Biochemist: The target is an ArpU family phage transcriptional regulator from Terribacillus: MLEYISKADRKIVRKSVEDLFERYRMAKFLGKAEEEFKPLIDAIYRLPEVEKKLVVAKYLSNESEYLADYQVYSYHFDPPISQVTYTKIRDRAFLKLALIFNLCPELDLLGEKGNV

The starting minibinder is: NSKKSKKKFEKMKKTHTKEELFKHQLEDIKNLKDSMAETKGYLAKDIKKAKNAKSKEEKKFYSKLAKKDIKRLKTLGEELKNHKKYLKEVLKMK

Predicted starting complex, target first:
């Protein structure tokens, strides 16, 4: 669990990862530079199954650009999961992606300073 | 969507108490309202980005996103209305 990462830092991580997904969606729409996002796709498919399911449903499918979180955790999980559980899974996945792609270098996401 | 949410609600009526159903519907209503507010924020952002776009292609991208944000708001609004109806139904249960 990511209890040592502050609520504010989790928000920064979420924004940074969602910005990365927006750049990917733009590239896909334009038919340009999709190859440079292969490492992102590979990283997503290496995520644990629950995290991968969330990310693929919310951020990668052609319909995902238009799904609200409620629709994902209510209709793309069987059984459905709670909003709290959904948020925990998303934050875990996003932390891993932020570390892999060094999206938030100013944050202590590994907890090496031990004070959060 | 509406059909999936009605099927879920009918299934829950068979396995939950009135108090559990009431609490679940209130949580769904809150989460739907939050999702609608978030989507309205995305719509405003997408419209602004489309208006400020430097290229025809970028403008098309954000315009397409804005249209889908509107569709998402419509879907969420229908879900919200349904869950308010389910809450009223739960209040009438014995």
């Amino acid at each position: 669990m990511l209890e040592y990462i502050s609520k504010a830092d989790r928000k920064i991580v979420r924004k940074s990862v969602e910005d990365l997904f927006e750049r990917y969606r733009m590239a896909k729409f334009l038919g340009k530079a999709e190859e440079e996002f292969k490492p992102l796709i590979d990283a997503i498919y290496r995520l644990p199954e629950v995290e991968k399911k969330l990310v693929v449903a919310k951020y990668l499918s052609n319909e995902s650009e238009y799904l609200a979180d409620y629709q994902v955790y209510s209709y793309h999980f069987d059984p459905p999961i709670s909003q709290v559980t959904y948020t925990k899974i998303r934050d875990r996945a996003f932390l891993k992606l932020a570390l892999i792609f060094n999206l938030c270098p100013e944050l202590d996401l590994l907890g090496e300073k031990g004070n959060v | 969507n509406s059909k999936k949410s009605k099927k879920k609600f009918e299934k829950m009526k068979k396995t939950h108490t009135k108090e559990e159903l009431f609490k679940h519907q209130l949580e769904d209503i809150k989460n739907l309202k939050d999702s609608m507010a978030e989507t309205k924020g995305y719509l405003a952002k997408d419209i602004k980005k489309a208006k400020n776009a430097k290229s025809k292609e970028e403008k098309k991208f954000y315009s397409k996103l804005a249209k889908k944000d509107i569709k998402r708001l419509k879907t969420l609004g229908e879900e919200l209305k349904n869950h308010k109806k389910y809450l009223k139904e739960v209040l009438k249960m014995k």

Structural biologist: Every structure and binding effect we discuss is a computational prediction, not a measurement.

Biochemist: Is the binder variant with K8Y, Y42H and L76Q worth synthesizing for tighter binding?

Structural biologist: No, it is predicted to bind worse. Originally, L76 rests against target A68, while K8 grazes target S74 and P80, and Y42 grazes target R14 and E18. The variant has no reliable placement, so the cause is unclear. The starting design remains our baseline.

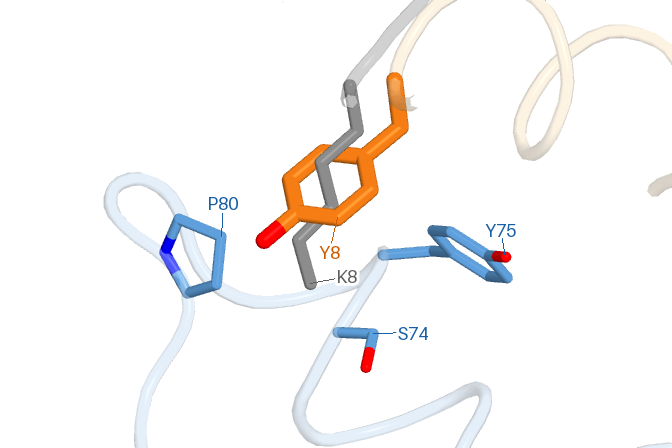
K8Y near target S74, Y75 and P80, with the old side chain gray, the new one orange and target residues blue. The close-ups each come from a single predicted structure, whose polar contacts are dashed; the description keeps to bonds found in a majority of the models.

Biochemist: With K45Y, is binding tightened or loosened?

Structural biologist: Loosened, by the look of the prediction. Binder K45 has no lasting target contact, and the variant cannot be placed with certainty, so contacts don't explain this.

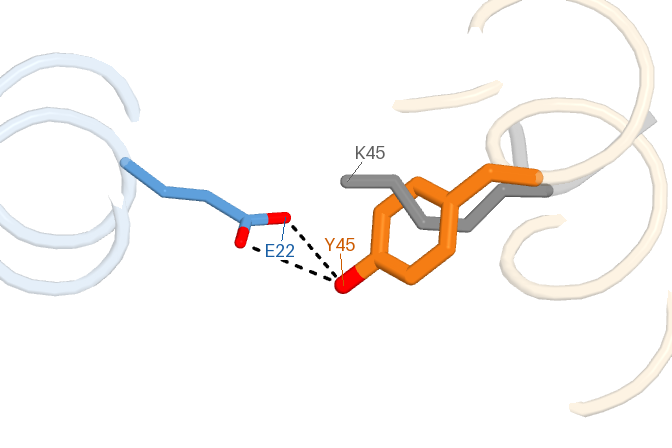
K45Y near target E22.

Biochemist: How does L65W fare against the baseline?

Structural biologist: It is predicted to fare better. In the binder's third helix, leucine lies against target E65, whereas tryptophan lies against target R25. A broad aromatic ring may suit arginine's flat, charged end. Binder Y42 also gains hydrogen bonds to target R14 and E18. This becomes the baseline.

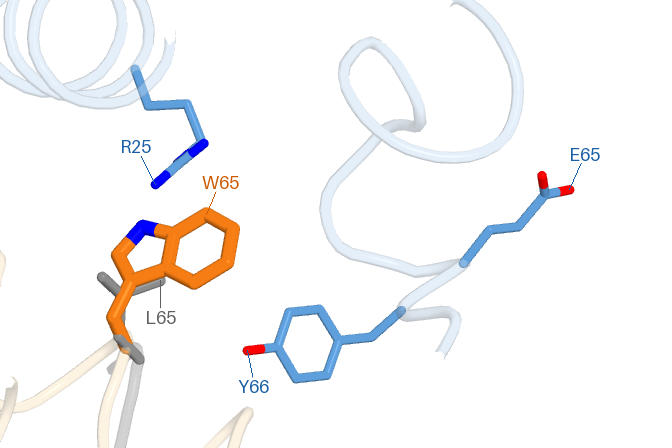
L65W with target R25, E65 and Y66.

Biochemist: Do K4I, K45Y and K49H improve recognition of the target?

Structural biologist: No, predicted recognition worsens sharply, with no dependable binding arrangement. In this baseline, binder K4 touches target Y75, and both K45 and K49 form salt bridges with target E22. Removing both positive charges may hurt, though no substitution is isolated.

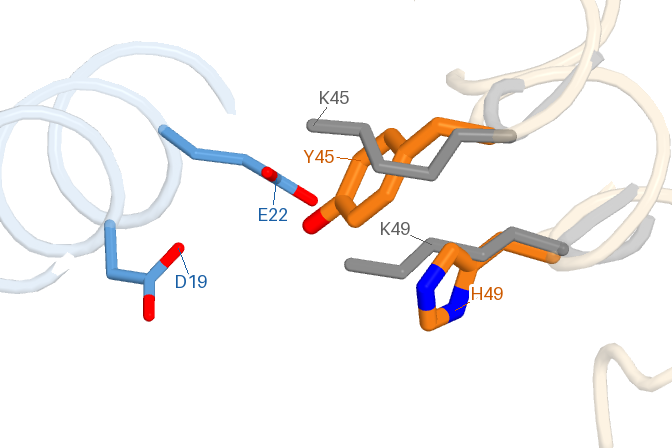
K45Y and K49H, overlaid on the earlier design's pose, with target D19 and E22.

Biochemist: Suppose I claim D28I makes a better binder. Do you agree?

Structural biologist: I disagree; it is expected to bind far worse. D28, in the binder's second helix, sits against target Y70, and the variant finds no clear fit. A small polar side chain may suit that tyrosine better than a branched hydrocarbon does here.

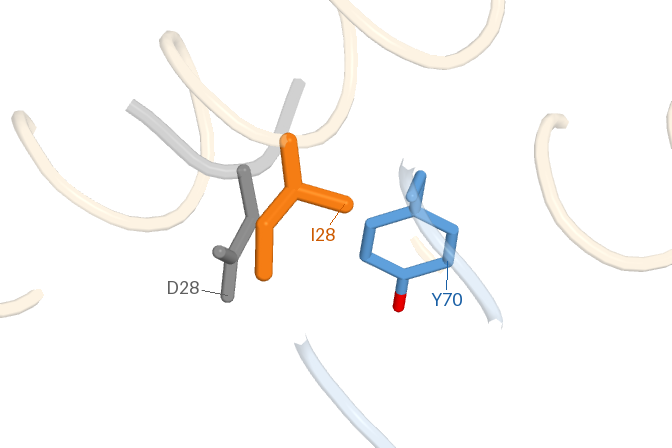
D28I beside target Y70.

Biochemist: What verdict would you give F61L, W65R and D69F?

Structural biologist: Very unfavourable; computed binding falls steeply, and the placement is uncertain. Binder F61 normally covers target R25, M26 and F29, W65 meets R25 too, and binder D69 has no stable partner. Losing both rings and bringing a positive charge near R25 could each contribute.

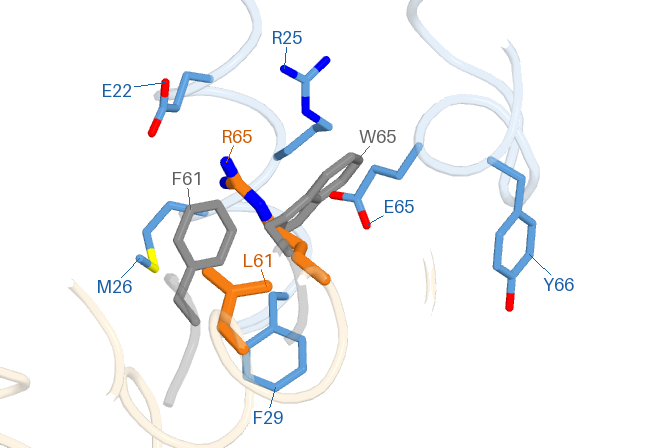
F61L and W65R with target E22, R25, M26 and F29.

Biochemist: Would K8F, K49Y and K60I be worth making together?

Structural biologist: No, predicted binding is much weaker. In the baseline, K8 skims target S74, Y75 and P80, K49 pairs with target E22, and K60 leans on target F29. Tyrosine cannot keep that salt bridge, but without a trustworthy model of the complex I can't assign blame.

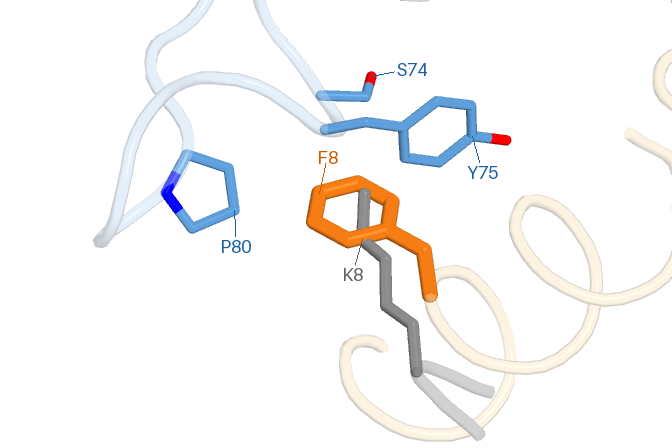
K8F near target S74, Y75 and P80.

Biochemist: Do N1Y, K60I and L76F tighten or loosen binding?

Structural biologist: They loosen it, according to the prediction. Unlike N1, binder Y1 engages the target, touching L67 and Y75 and hydrogen bonding to H76. I60 still meets target F29, and F76 reaches target Q71 as well as A68. But binder N31 leaves target Q83, and Y42 loses its hydrogen bonds to target R14 and E18. Those losses may outweigh the new contacts.

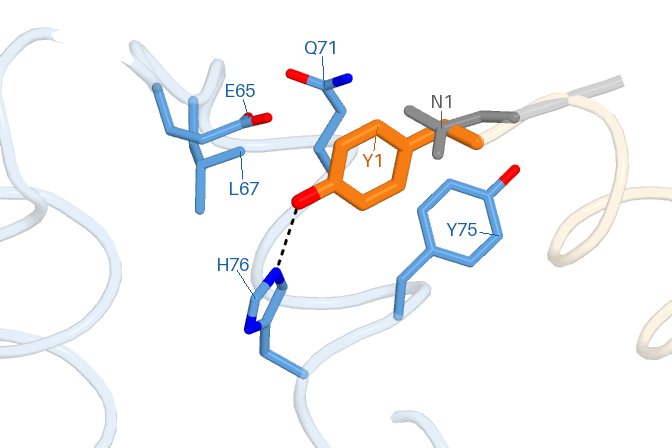
N1Y with target L67, Q71, Y75 and H76.

Biochemist: How does E79T compare with the baseline?

Structural biologist: It is predicted to fare far worse. E79, in the binder's third helix, lies against target Y75 and hydrogen bonds to it. Threonine may be too small to fill that space, though the variant has no settled position from which to judge.

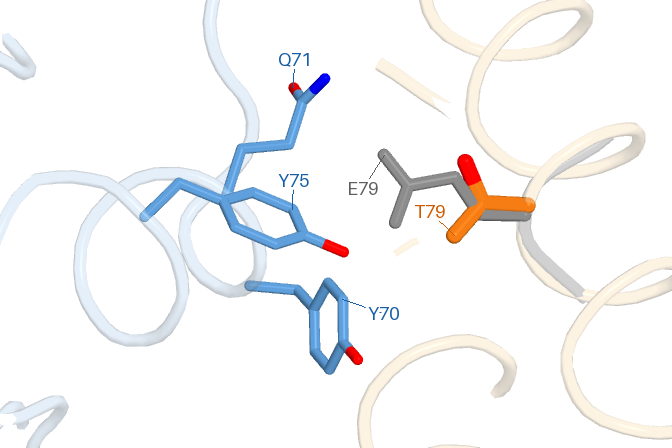
E79T, overlaid on the earlier design's pose, with target Y70, Q71 and Y75.

Biochemist: Do W65E and E79I confer improved recognition?

Structural biologist: Yes, modelled recognition improves greatly. Binder E65 replaces tryptophan's packing against target R25 with a salt bridge. I79 trades glutamate's contacts with target Y75 for packing against target Y70. Charge pairing and hydrophobic contact plausibly help, but I can't separate their effects.

Elsewhere, binder N1 gains a hydrogen bond to target Q71, and F61 reaches target E22. Against that, binder D46 nears the similarly charged E22, N31 loses its hydrogen bond to target Y73, and R72 leaves target A68. Both substitutions carry forward.

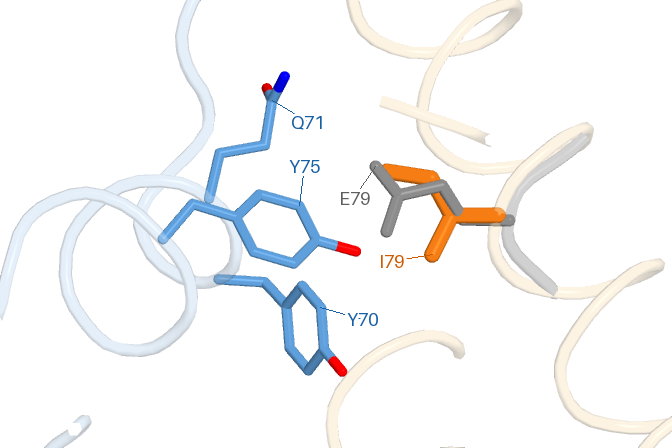
E79I with target Y70, Q71 and Y75.

Biochemist: The claim is that K4P, K45Y and K64Y together beat this baseline. Agree or disagree?

Structural biologist: Agree, predicted binding is better. Binder P4 and Y64 keep the lysines' contacts with target Y75 and F29, respectively. K45 has no steady partner here, but Y45 packs and hydrogen bonds with target E22. Binder D46 no longer crowds E22, and N31 reaches target Y70, although K49's salt bridge and N1's hydrogen bond disappear.

K45Y alone scores worse in the starting design, so either its surroundings matter or its companions compensate. All three join the baseline.

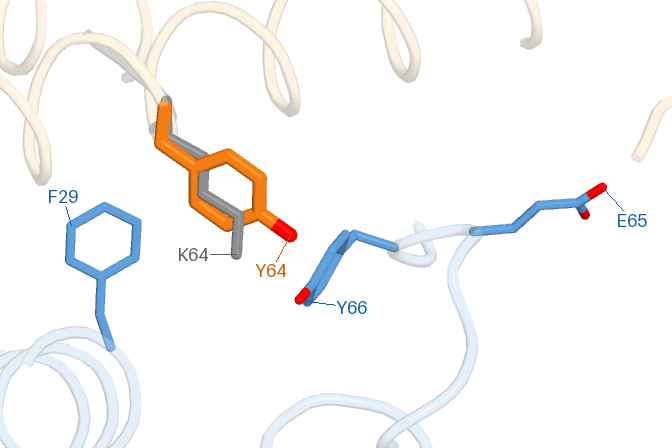
K64Y with target F29, E65 and Y66.

Biochemist: What is your verdict on N31R, L32I and D34R?

Structural biologist: Unfavourable; predicted binding goes down. Along the binder's second helix, R31 retains target Y70 and Y73, I32 retains Y70, and R34 firms up a faint contact with target Q83. Binder R72 also regains target A68. However, Y42 again loses its hydrogen bonds to target R14 and E18, which may be the greater cost.

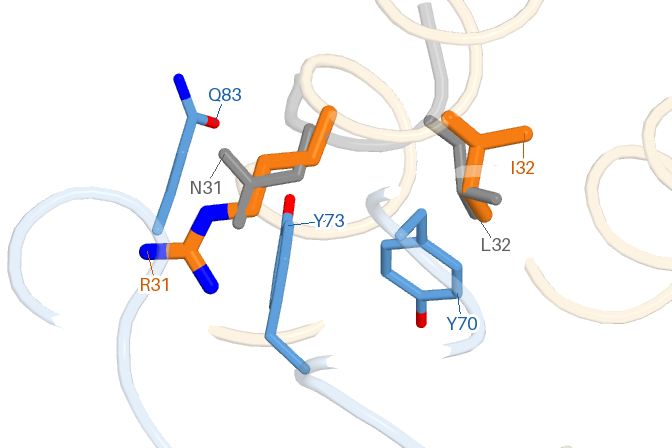
N31R and L32I with target Y70, Y73 and Q83.

Biochemist: Is the Y42L, F61E and K71M variant worth synthesizing?

Structural biologist: No, it is expected to bind far worse and has no convincing placement. Binder K71 has no regular partner, but leucine cannot reproduce Y42's hydrogen bonds. F61E also puts a negative charge where a ring lies against target E22, R25, M26 and F29. Either change could be damaging.

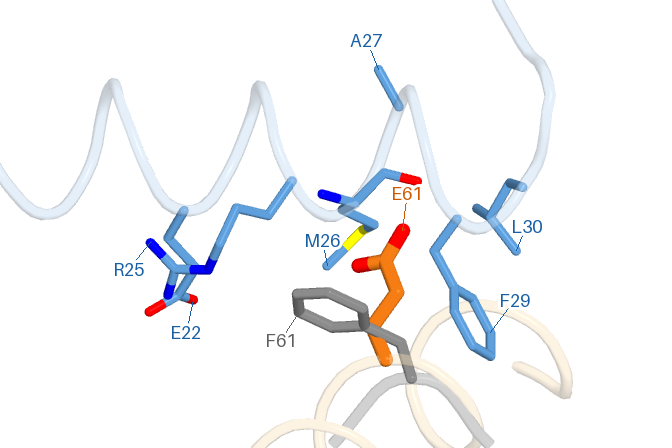
F61E, overlaid on the earlier design's pose, with target E22, R25, M26 and F29.

Biochemist: With N31D, Y45K and Y64K, is binding tighter or looser?

Structural biologist: Seemingly neither, in the prediction. Binder D31 keeps target Y70 and Y73, adding a hydrogen bond to Y73 and contact with target Q83. K64 still meets target F29. Position 45 lets go of target E22, while K49's salt bridge to it returns, along with D46's unfavourable proximity. These changes may cancel, or the two binder tyrosines may matter little. The baseline stays.

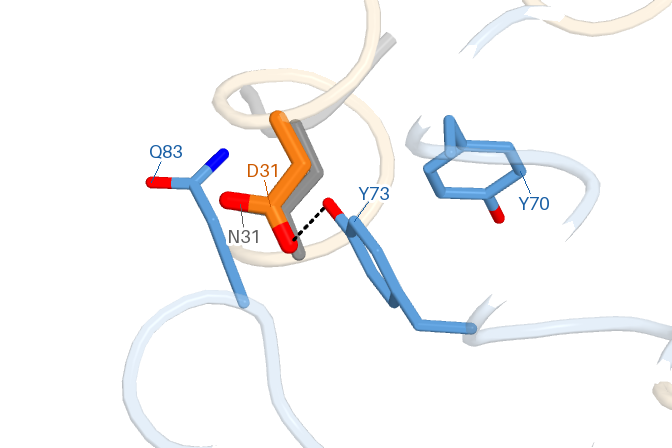
N31D with target Y70, Y73 and Q83.

Biochemist: How does the variant with K11R and L32I fare?

Structural biologist: About equally, as modelled. Binder R11 just brushes target D78 and P80, where lysine has no lasting contact. I32 meets target Y70 as leucine does, and I79 picks up target Q71. These additions seem too modest to matter, and neither substitution is kept.

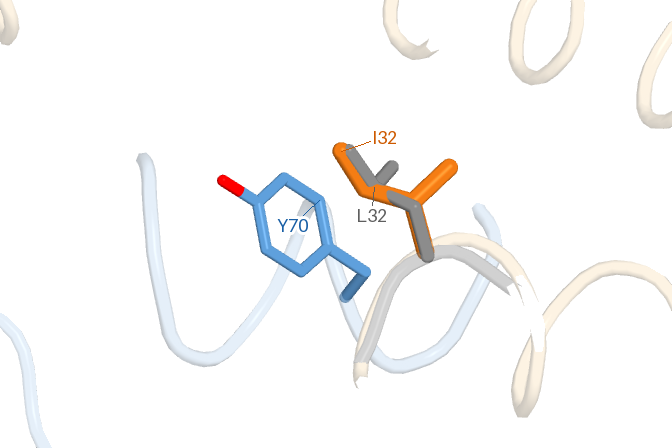
L32I beside target Y70.

Biochemist: Do K60F and R72Y improve recognition?

Structural biologist: No, predicted recognition worsens. Both binder positions keep their target partners, F29 and Y66, and Y72 removes a positive charge near target K58. Binder S5, K8 and N31 even gain hydrogen bonds to target Y75, S74 and Y73, respectively. Yet N31 parts from target Y70, I79 from target Y75, and Y42 loses its bond to target E18. Those shifts may cost more than the gains repay.

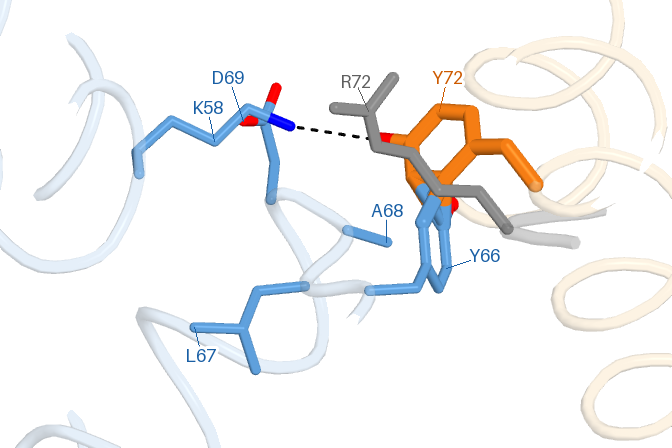
R72Y with target K58, Y66, L67 and A68.

Biochemist: Would you agree that S35R, K68M and R72W make a better binder?

Structural biologist: I disagree; computed binding is far worse, with no reliable fit. Binder S35 hydrogen bonds to the backbone of target Y70, while K68 and R72 rest on target Y66 despite nearby positive charges. Arginine may be too bulky for serine's place, but the other substitutions could also disturb packing.

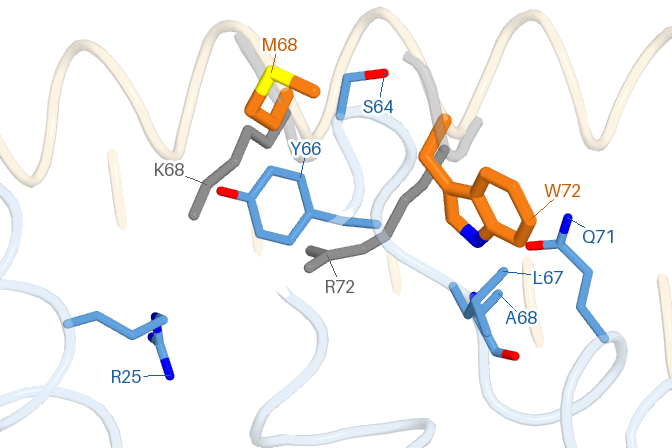
R72W and K68M, overlaid on the earlier design's pose, with target R25, Y66 and A68.

Biochemist: What verdict does L32I get on its own?

Structural biologist: Neutral; predicted binding is flat. Either side chain sits against target Y70, and binder I79 again adds target Q71. The two similarly sized hydrophobic residues appear interchangeable here, so the baseline keeps leucine.

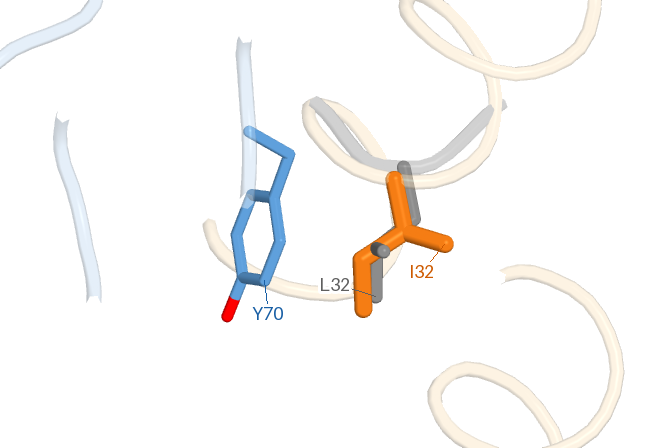
L32I next to target Y70.

Biochemist: Which design is best overall?

Structural biologist: The one carrying K4P, K45Y, K64Y, L65E and E79I relative to the start. It is predicted to bind far better than the starting design, with a confidently modelled interface: NSKPSKKKFEKMKKTHTKEELFKHQLEDIKNLKDSMAETKGYLAYDIKKAKNAKSKEEKKFYSYEAKKDIKRLKTLGEILKNHKKYLKEVLKMK

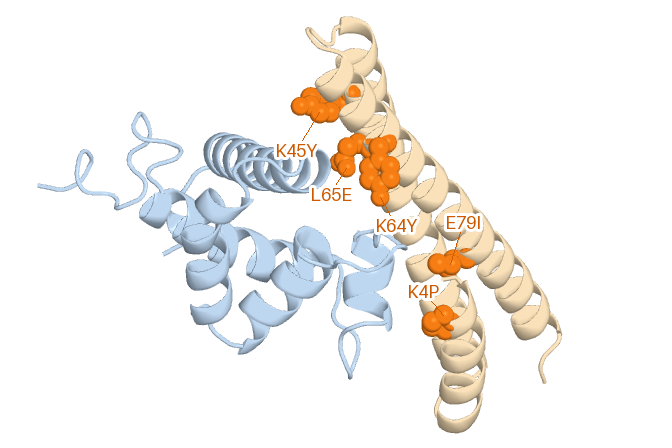
The whole final complex, with the target pale blue, the binder pale orange and side chains that differ from the start as orange spheres.

Biochemist: What does this target want from a binder?

Structural biologist: The predictions favour two helices covering two main patches. At the first, aromatic binder F61 lies across target R25, M26 and F29, while Y45 and Y62 hydrogen bond to target E22. Position 65 does well facing R25 with tryptophan or, in the best design, glutamate. Binder Y42 supplies hydrogen bonds to target R14 and E18, and their loss repeatedly accompanies weaker predicted binding.

At the second patch, target Y70 is surrounded by polar binder D28, N31, S35 and H83, plus leucine or isoleucine at 32. Nonpolar binder P4 and I79 meet target Y75, and L76 meets target A68. Nearby, the long side chains of binder K68 and R72 lie against target Y66.

The predictions argue against isoleucine at 28 and threonine at 79. Less directly, since these substitutions come in groups, they discourage replacing F61, Y42, S35 or R72. Above all, they disfavour adding bulky side chains for new contacts at the expense of existing hydrogen bonds.